The target was the uncharacterized protein sll0720 from Synechocystis sp.

Target sequence: MTADKYTVAINENALKILGEIVFLMGASQNFAKYPVSFIINYLLPSIYLNQYRIYRTVKDNKPIGFACWAFINDQVEKELIENDINLSVEERNSGENIYVLYFIAPFGHAKQIVHDLKNNIFPNKIVKGLRLDKDGKKVLRVATYYC

Starting nanobody, numbered sequentially along the chain: EVQLVESGGGLVQPGGSLRLSCAASGFTFNDKYMIGWVRRAPGKGEELVARIRLKDGATYYADSVKGRFTISADISKNTAYLQMNSLRVEDTAVYYCARDRLISDLVYITDIWGQGTLVTVSS

Computed backbone of the complex, before any changes:
């Protein structure tokens, strides 16, 4: 057994999803500067766990938004806030605290996506969002949403 | 459990016809949803073949299938259908049914996929 945090199977569907996220990152001033290693180390585990959503236009099926999240225990939460947002697959399903790790909406759909997250994905939950440094690794601020 | 179950795939000769069914369980077809058929051939990406908006019956078809395929839905049976006529070898693929949930008239997510049904078109 490998010790790699990201020993998830890469199939053609996962590659398609990664390509769509890269498109969204490229269209975002913030995320366009992220290193390629960010995709593998920070995004792929959420894709493996199916703890994400991609939002698309009805007209031409263009990806226009992405959000991903984790369910973490208090110990992992402390580590996340104090150190690095690089959570293993196991840590992302360690408990009951809901964190939206990354949110990418470069074309003006942020309000619609937040509405969906609050009302359809996480109804009646407490959800925390992150403001990250420019490399997307360190937590600068935590915001709390009462859904 | 919420799921979509496809049926009706199989082996058919070029020029033949097949009818795919997509039965929903654990939720009811309603105005929040569209139902799509997506196909995937070996070594190719996914292609949205057809989609129907349950609110008003509005349909979409890929250019590759226009005039040959017809999508429909029977709300009372909680089932969508893809009638495939004049089949060609290039239509050979695994066909997946998908539930697309509208977050507005302009934006959706796909949140349920079926297991897929294989359609093989060959002599």
């Amino acid at each position: 057994m490998t010790a790699d945090k990201y020993t998830v199977a890469i199939n053609e569907n996962a590659l398609k999803i990664l390509g769509e996220i890269v498109f969204l990152m490229g269209a975002s001033q913030n995320f366009a500067k992220y290193p390629v290693s960010f995709i593998i180390n920070y995004l792929l585990p959420s894709i493996y766990l199916n703890q994400y959503r991609i939002y698309r236009t009805v007209k031409d099926n263009k990806p226009i938004g992405f959000a991903c999240w984790a369910f973490i225990n208090d110990q992992v939460e402390k580590e996340l806030i104090e150190n690095d947002i690089n959570l293993s697959v196991e840590e992302r399903n360690s408990g009951e605290n809901i964190y939206v790790l990354y949110f990418i909406a470069p074309f003006g759909h942020a309000k619609q996506i937040v509405h969906d997250l609050k009302n359809n994905i996480f109804p009646n939950k407490i959800v925390k969002g992150l403001r990250l440094d420019k490399d997307g690794k360190k937590v600068l601020r935590v915001a709390t949403y009462y859904c | 459990e919420v799921q979509l179950v496809e049926s009706g795939g199989g082996l058919v000769q070029p020029g033949g016809s097949l009818r795919l069914s997509c039965a929903a369980s654990g939720f009811t077809f309603n105005d929040k949803y569209m139902i799509g058929w997506v196909r995937r051939a070996p070594g190719k990406g996914e292609e949205l073949v057809a989609r129907i908006r349950l609110k008003d019956g509005a349909t979409y078809y890929a250019d590759s299938v226009k005039g040959r395929f017809t999508i429909s839905a029977d709300i009372s049976k909680n089932t969508a259908y893809l009638q495939m006529n004049s089949l060609r070898v290039e239509d050979t693929a695994v066909y997946y049914c998908a539930r697309d949930r509208l977050i507005s008239d302009l934006v959706y997510i796909t949140d349920i996929w079926g297991q897929g049904t294989l359609v093989t078109v060959s002599s």

Every structure and outcome here reflects a computational prediction of the interface, not a laboratory measurement.

## Step 1: Arg101 and Leu106

The first step mutated the binder's arginine 101 to isoleucine and leucine 106 to aspartate, both in CDR3. Arg101 had formed a salt bridge with target Asp116 and rested against Asn120, while Leu106 shared a backbone hydrogen bond with target Val58.

The binder with both mutations was predicted to roughly match the starting design, which remained the baseline. Ile101 lost the arginine's contacts and only grazed target Arg53. Asp106 kept the backbone bond and added a hydrogen bond to target Gln112, so opposing effects may have cancelled.

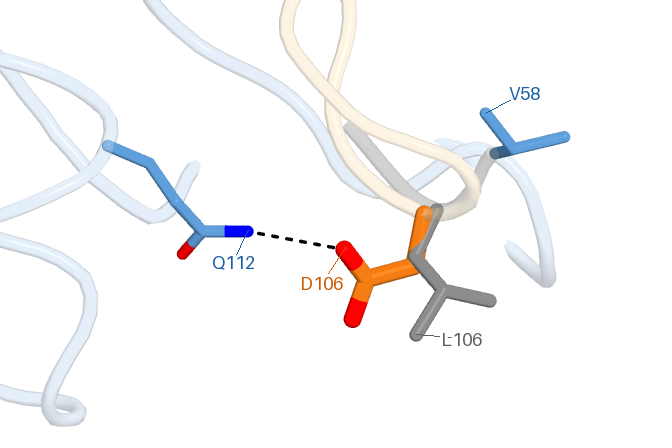
Leucine 106 to aspartate, with the old side chain gray, the new one orange, and target Val58 and Gln112 blue. Only one of the repeated predictions is pictured each time, with dashes for its possible hydrogen bonds; the text goes by what most predictions agree on, which may be fewer bonds.

## Step 2: Leu106

Leucine 106 to aspartate was next made alone, at the position whose backbone bonded to target Val58.

The mutation was judged likely to benefit binding and entered the baseline. The backbone bond persisted and nothing new appeared, so the contacts did not explain the gain; perhaps a polar side chain was better solvated here. By comparison, removing Arg101 had probably offset this benefit in step 1.

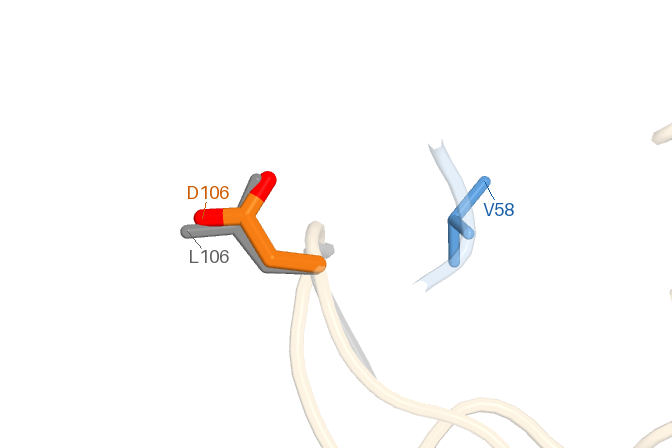
Leucine 106 to aspartate, beside target Val58.

## Step 3: Asp106, Ile109 and Thr110

Binder aspartate 106, isoleucine 109 and threonine 110 were each mutated to glutamine. On the target, Asp106 had bonded to the Val58 backbone, Ile109 had lain against Arg53 and Tyr55, and Thr110 had brushed Arg56.

This variant showed a loss in predicted affinity and was set aside. Gln106 and Gln109 preserved the old contacts, Gln109 added a hydrogen bond to target Arg53, and Gln110 stayed peripheral. However, binder Arg101 left target Asn120 and approached the likewise positive Arg53, while binder Val107 lost target Ile64. Those shifts may have outweighed the new bond, though no single mutation could be blamed.

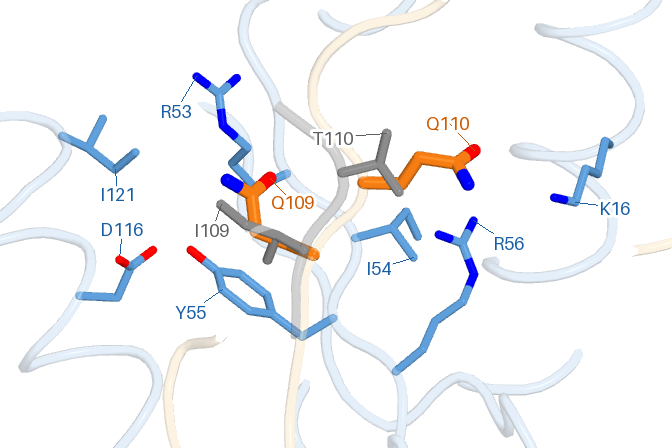
Isoleucine 109 and threonine 110 to glutamine, among target residues including Arg53, Tyr55 and Arg56.

## Step 4: Met34

In CDR1, methionine 34, which had nestled against target Val58, was mutated to leucine.

The leucine binder was predicted to underperform the baseline, so methionine stayed. Leu34 scarcely reached Val58, and binder Glu46 lost its salt bridge to target Lys16, although binder Arg40 gained one to target Glu12. Leucine, equally greasy but shorter and branched, probably lacked methionine's reach.

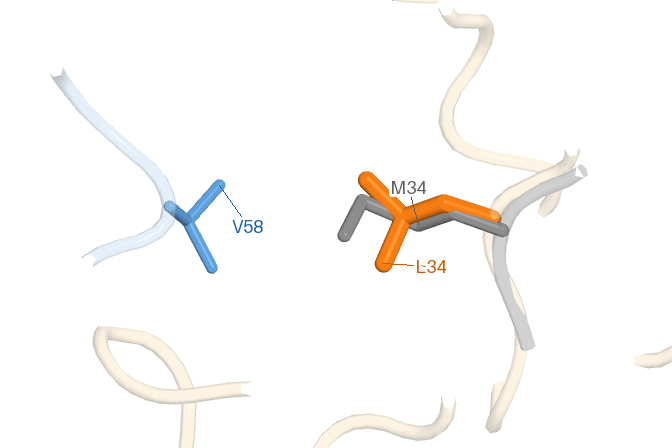
Methionine 34 to leucine, beside target Val58.

## Step 5: Asp105

Aspartate 105, a CDR3 residue in only glancing contact with target Val58, was mutated to tyrosine.

The mutation appeared about neutral for predicted binding and was not kept. Tyr105 engaged Val58 no more firmly, suggesting that this position offered an aromatic ring little surface to cover.

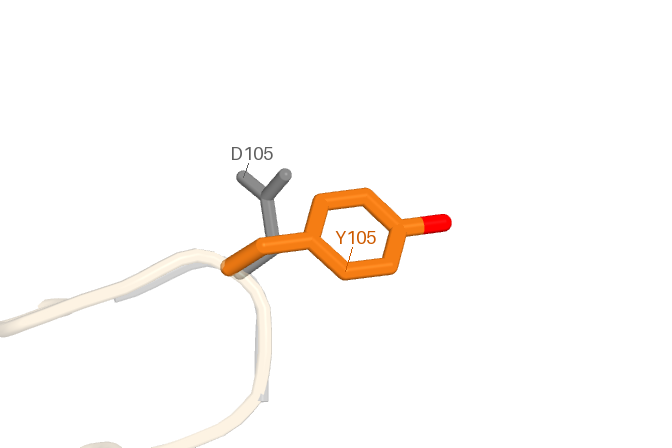
Aspartate 105 to tyrosine, with no target residue near enough to draw.

## Step 6: Met34

The binder's methionine 34, still resting on target Val58, was mutated to valine.

The variant suffered a large loss in computed affinity and was discarded. No reliable bound arrangement emerged, leaving no contacts to interpret. Valine's short, branched side chain plausibly failed to span the gap to Val58.

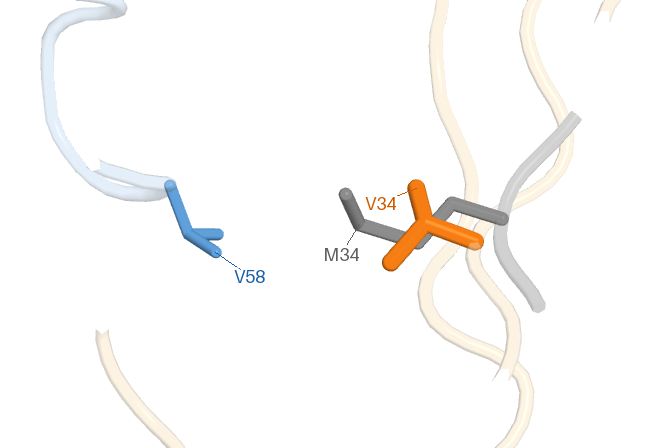
Methionine 34 to valine, shown with target Val58.

## Step 7: Asp106

Binder aspartate 106, joined through its backbone to target Val58, was mutated to glutamine alone.

The resulting binder was expected to bind about as well as the baseline, which kept aspartate. Gln106 made the same backbone bond, suggesting that polarity mattered more here than negative charge. The loss in step 3 therefore probably involved position 109, 110 or both.

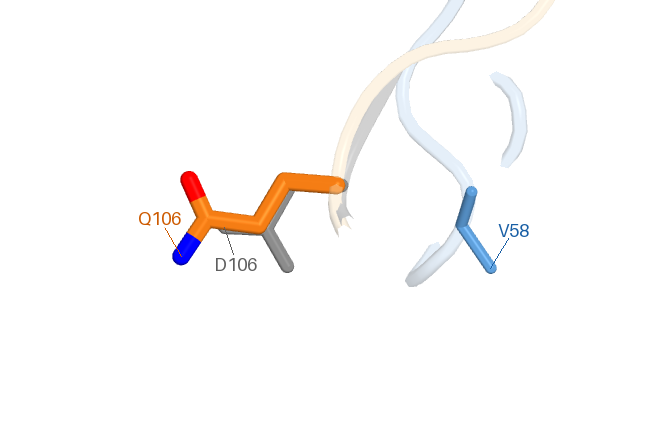
Aspartate 106 to glutamine, beside target Val58.

## Step 8: Val107 and Ile109

This step mutated valine 107 to isoleucine and isoleucine 109 to alanine in CDR3. Val107 had contacted target Tyr55 and Ile64, and Ile109 target Arg53 and Tyr55.

Together they were predicted to benefit binding, and both entered the baseline. Ile107 kept valine's partners and also reached target Thr57 and His109. Ala109 retained only Tyr55, while binder Asp111 settled against target Arg53. Broader hydrophobic packing at 107 may have helped, but the two contributions could not be separated.

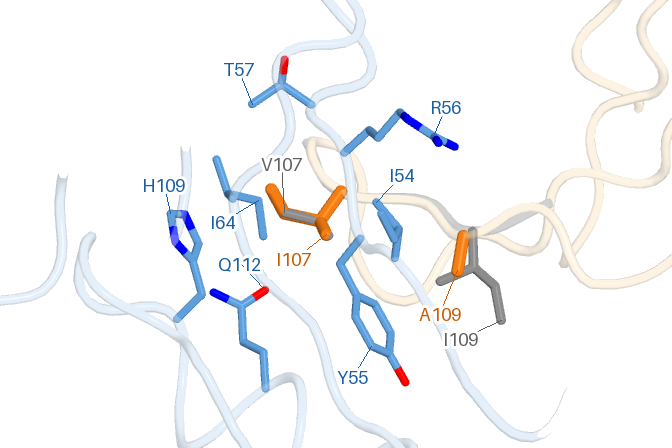
Valine 107 to isoleucine and isoleucine 109 to alanine, among target residues including Tyr55, Thr57, Ile64 and His109.

## Step 9: Met34

Methionine 34, the CDR1 partner of target Val58, was mutated to phenylalanine.

Modelled affinity fell sharply for this variant, and the baseline stood. Despite its size, Phe34 only skimmed Val58. The binder's framework contacts shifted, and its Arg101 lost the salt bridge to target Asp116. A rigid ring probably could not fit where flexible methionine had.

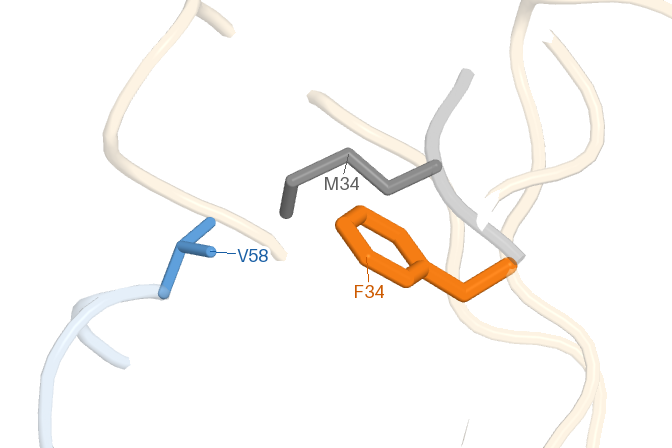
Methionine 34 to phenylalanine, beside target Val58.

## Step 10: Asp106 and Thr110

Binder aspartate 106 was mutated to histidine and threonine 110 to tyrosine. Asp106 had held the backbone of target Val58, and Thr110 had lightly touched target Arg53, Ile54 and Arg56.

This binder was predicted to fall far short of the baseline and was dropped. His106 kept the backbone bond, but Tyr110 found no lasting partner. Binder Met34 left target Val58, and binder Arg51 and Arg101 lost their bonds to target Asn61 and Asp116, respectively. Added bulk at either position may have displaced the nanobody.

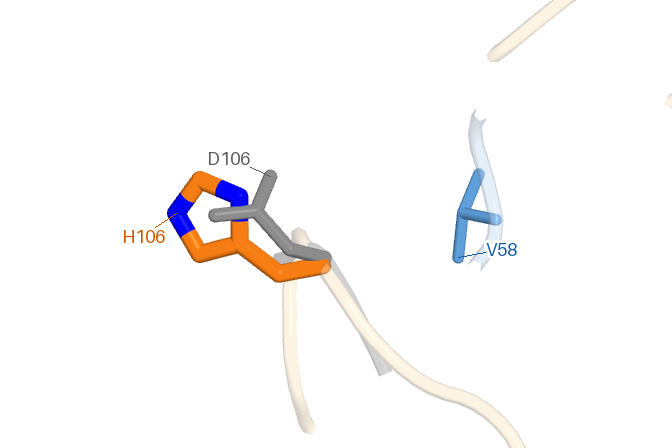
Aspartate 106 to histidine, beside target Val58.

## Step 11: Asp106, Ile107 and Ala109

Three CDR3 mutations came together: aspartate 106 to leucine, isoleucine 107 to valine and alanine 109 to threonine. On the target, Asp106 had bonded to Val58, Ile107 had covered Tyr55, Thr57, Ile64 and His109, and Ala109 had touched Tyr55.

The combination was judged likely to help binding slightly and became the baseline. Leu106 kept the backbone bond, and Val107 retained only Tyr55. Thr109 lay against target Arg53 and Tyr55 and hydrogen-bonded to the Ile54 backbone. With both a methyl and a hydroxyl, threonine may have suited this strand well enough to offset the reduced packing at 107.

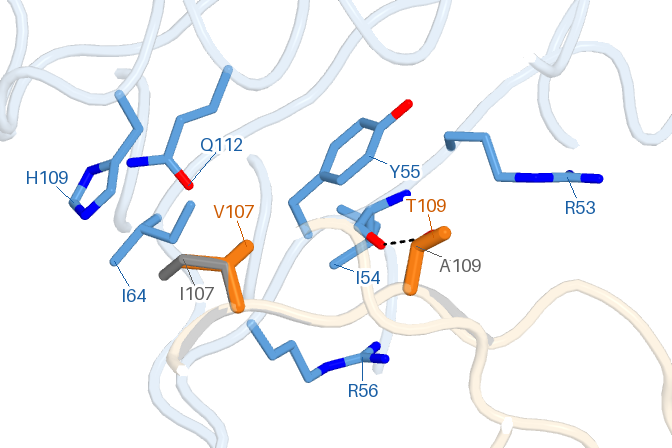
Isoleucine 107 to valine and alanine 109 to threonine, among target residues including Arg53, Ile54 and Tyr55.

## Step 12: Tyr108

Tyrosine 108 in CDR3 was mutated to isoleucine. It had stretched along target Arg56, Thr57 and Val58, hydrogen-bonding to Asn61 and, backbone to backbone, to Arg56.

The variant showed essentially no change in predicted affinity and was not adopted. Ile108 kept only the packing and backbone bond with Arg56. Binder Leu48 and Tyr60 newly met target Asn61 and Val58, respectively, perhaps compensating for the missing ring.

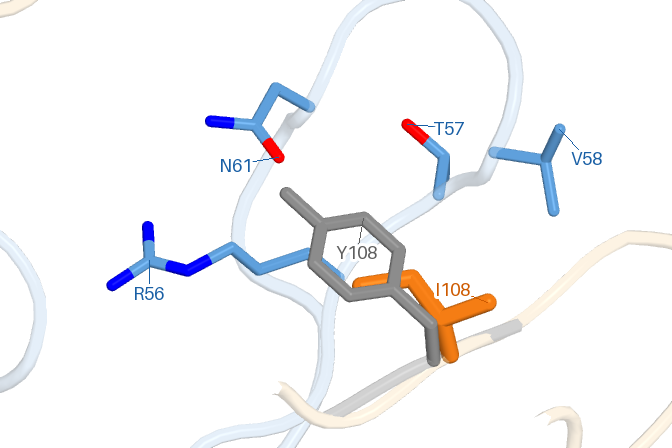
Tyrosine 108 to isoleucine, with target Arg56, Thr57, Val58 and Asn61.

## Step 13: Thr109

Binder threonine 109, which had contacted target Arg53 and Tyr55 and bonded to the Ile54 backbone, was mutated to alanine.

The alanine binder was predicted to bind less well than the baseline, so threonine stayed. Ala109 touched only Tyr55, and neighboring binder Val107 lost its own contact with that ring. This isolated change supported the idea that threonine's hydrogen bond and extra packing were useful.

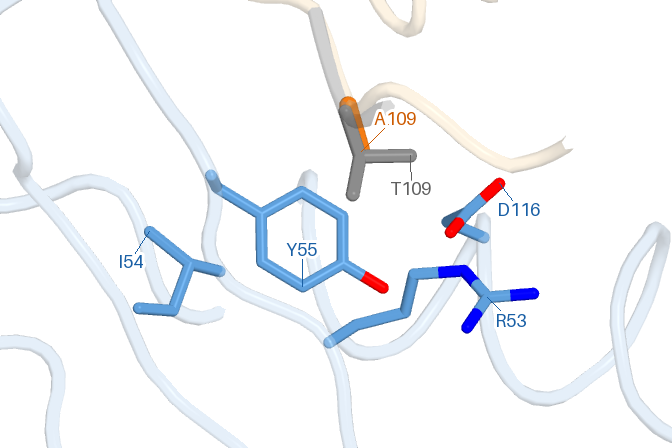
Threonine 109 to alanine, with target Arg53, Ile54, Tyr55 and Asp116.

## Step 14: Leu106

Binder leucine 106, bonded through its backbone to target Val58, was mutated to aspartate, now alongside Thr109.

The mutation was predicted to be slightly beneficial for binding and joined the baseline. As in step 2, the contact was unchanged, so any advantage presumably lay in solvation or loop shape.

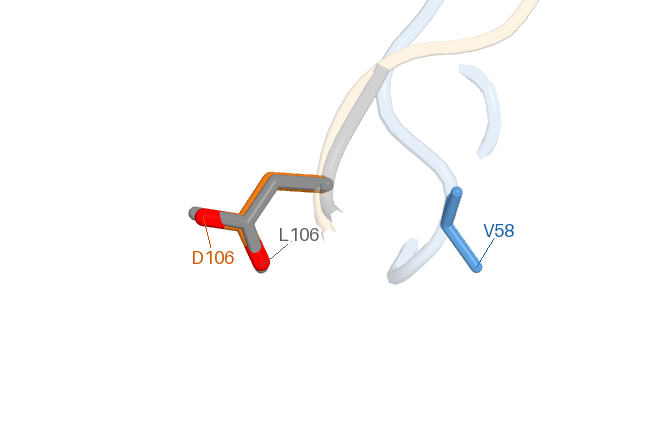
Leucine 106 to aspartate, beside target Val58.

## Step 15: Arg51 and Ile103

Arginine 51 in CDR2 was mutated to asparagine, and isoleucine 103 in CDR3 to methionine. Arg51 had hydrogen-bonded to target Asn61 and the Val58 backbone, while Ile103 had sat among target Tyr55, Gln112, Ile113 and Asp116.

The variant showed a large loss in computed affinity and was rejected. Asn51 merely grazed Asn61, probably too short to supply arginine's bonds, and Met103 kept only Tyr55 and Asp116. Binder Glu46 and Ser104 also lost their respective links to target Lys16 and Gln112. Either mutation could have contributed.

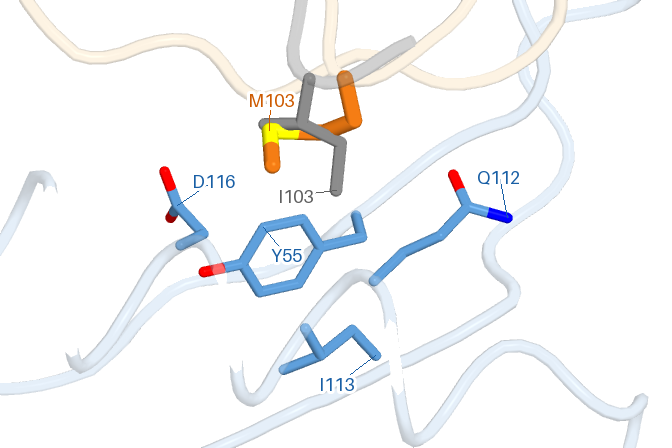
Isoleucine 103 to methionine, with target Tyr55, Gln112, Ile113 and Asp116.

## Step 16: Ile103

Isoleucine 103 to methionine was then made alone, where the binder had bridged target Tyr55 and the helix carrying Gln112, Ile113 and Asp116.

This binder was expected to underperform the baseline and was not kept. Met103 again missed Gln112 and Ile113, binder Ser104 lost its bond to target Gln112, and binder Val107 left target Tyr55 and Ile64. Isoleucine's compact branch apparently fitted better. The steeper fall in step 15 suggested that replacing Arg51 had carried its own cost.

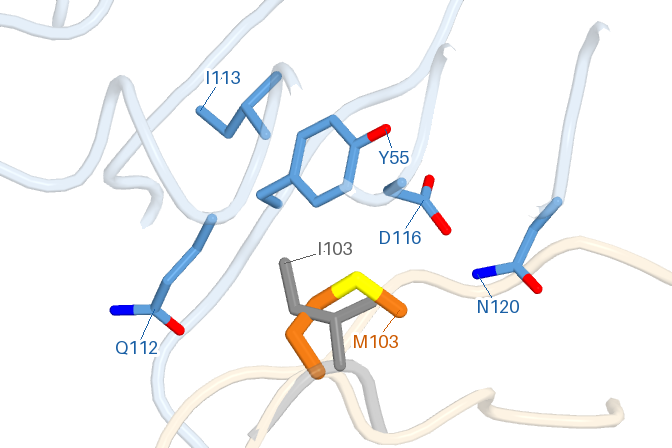
Isoleucine 103 to methionine, with target Tyr55, Gln112, Ile113, Asp116 and Asn120.

## The resulting design

The best design came from step 14. It carried leucine 106 to aspartate and isoleucine 109 to threonine, and was predicted to bind far better than the start, with a confidently modelled interface.

Final sequence: EVQLVESGGGLVQPGGSLRLSCAASGFTFNDKYMIGWVRRAPGKGEELVARIRLKDGATYYADSVKGRFTISADISKNTAYLQMNSLRVEDTAVYYCARDRLISDDVYTTDIWGQGTLVTVSS

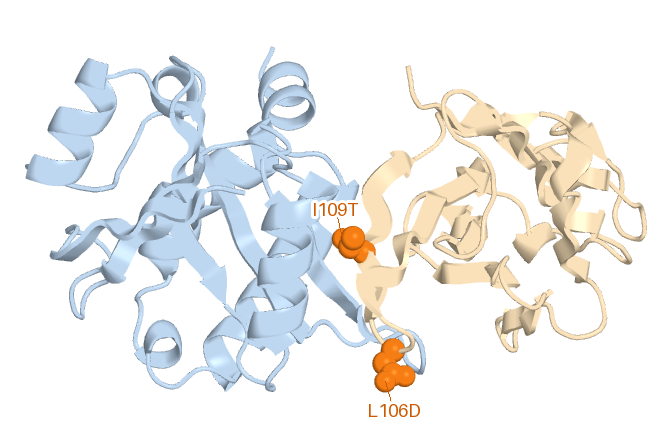
The final complex, with the target pale blue, the binder pale orange and side chains differing from the start as orange spheres.

The predictions favored a CDR3 lying along the target's Arg53 to Val58 segment, with backbone bonds from binder positions 106 and 108. They preferred a polar residue at 106, aspartate or glutamine, and threonine at 109 for packing plus hydrogen bonding. Branched hydrophobic residues at 103 and 107 suited the surface around target Tyr55, while 105 tolerated tyrosine and 108 isoleucine.

Around that core, they favored long binder side chains: flexible Met34 against target Val58, Arg51 bonding to target Val58 and Asn61, and Arg101 and Glu46 pairing with target Asp116 and Lys16, respectively. They argued against branched or aromatic residues at 34, methionine at 103, enlarging 106 and 110 together and, less directly, replacing either arginine.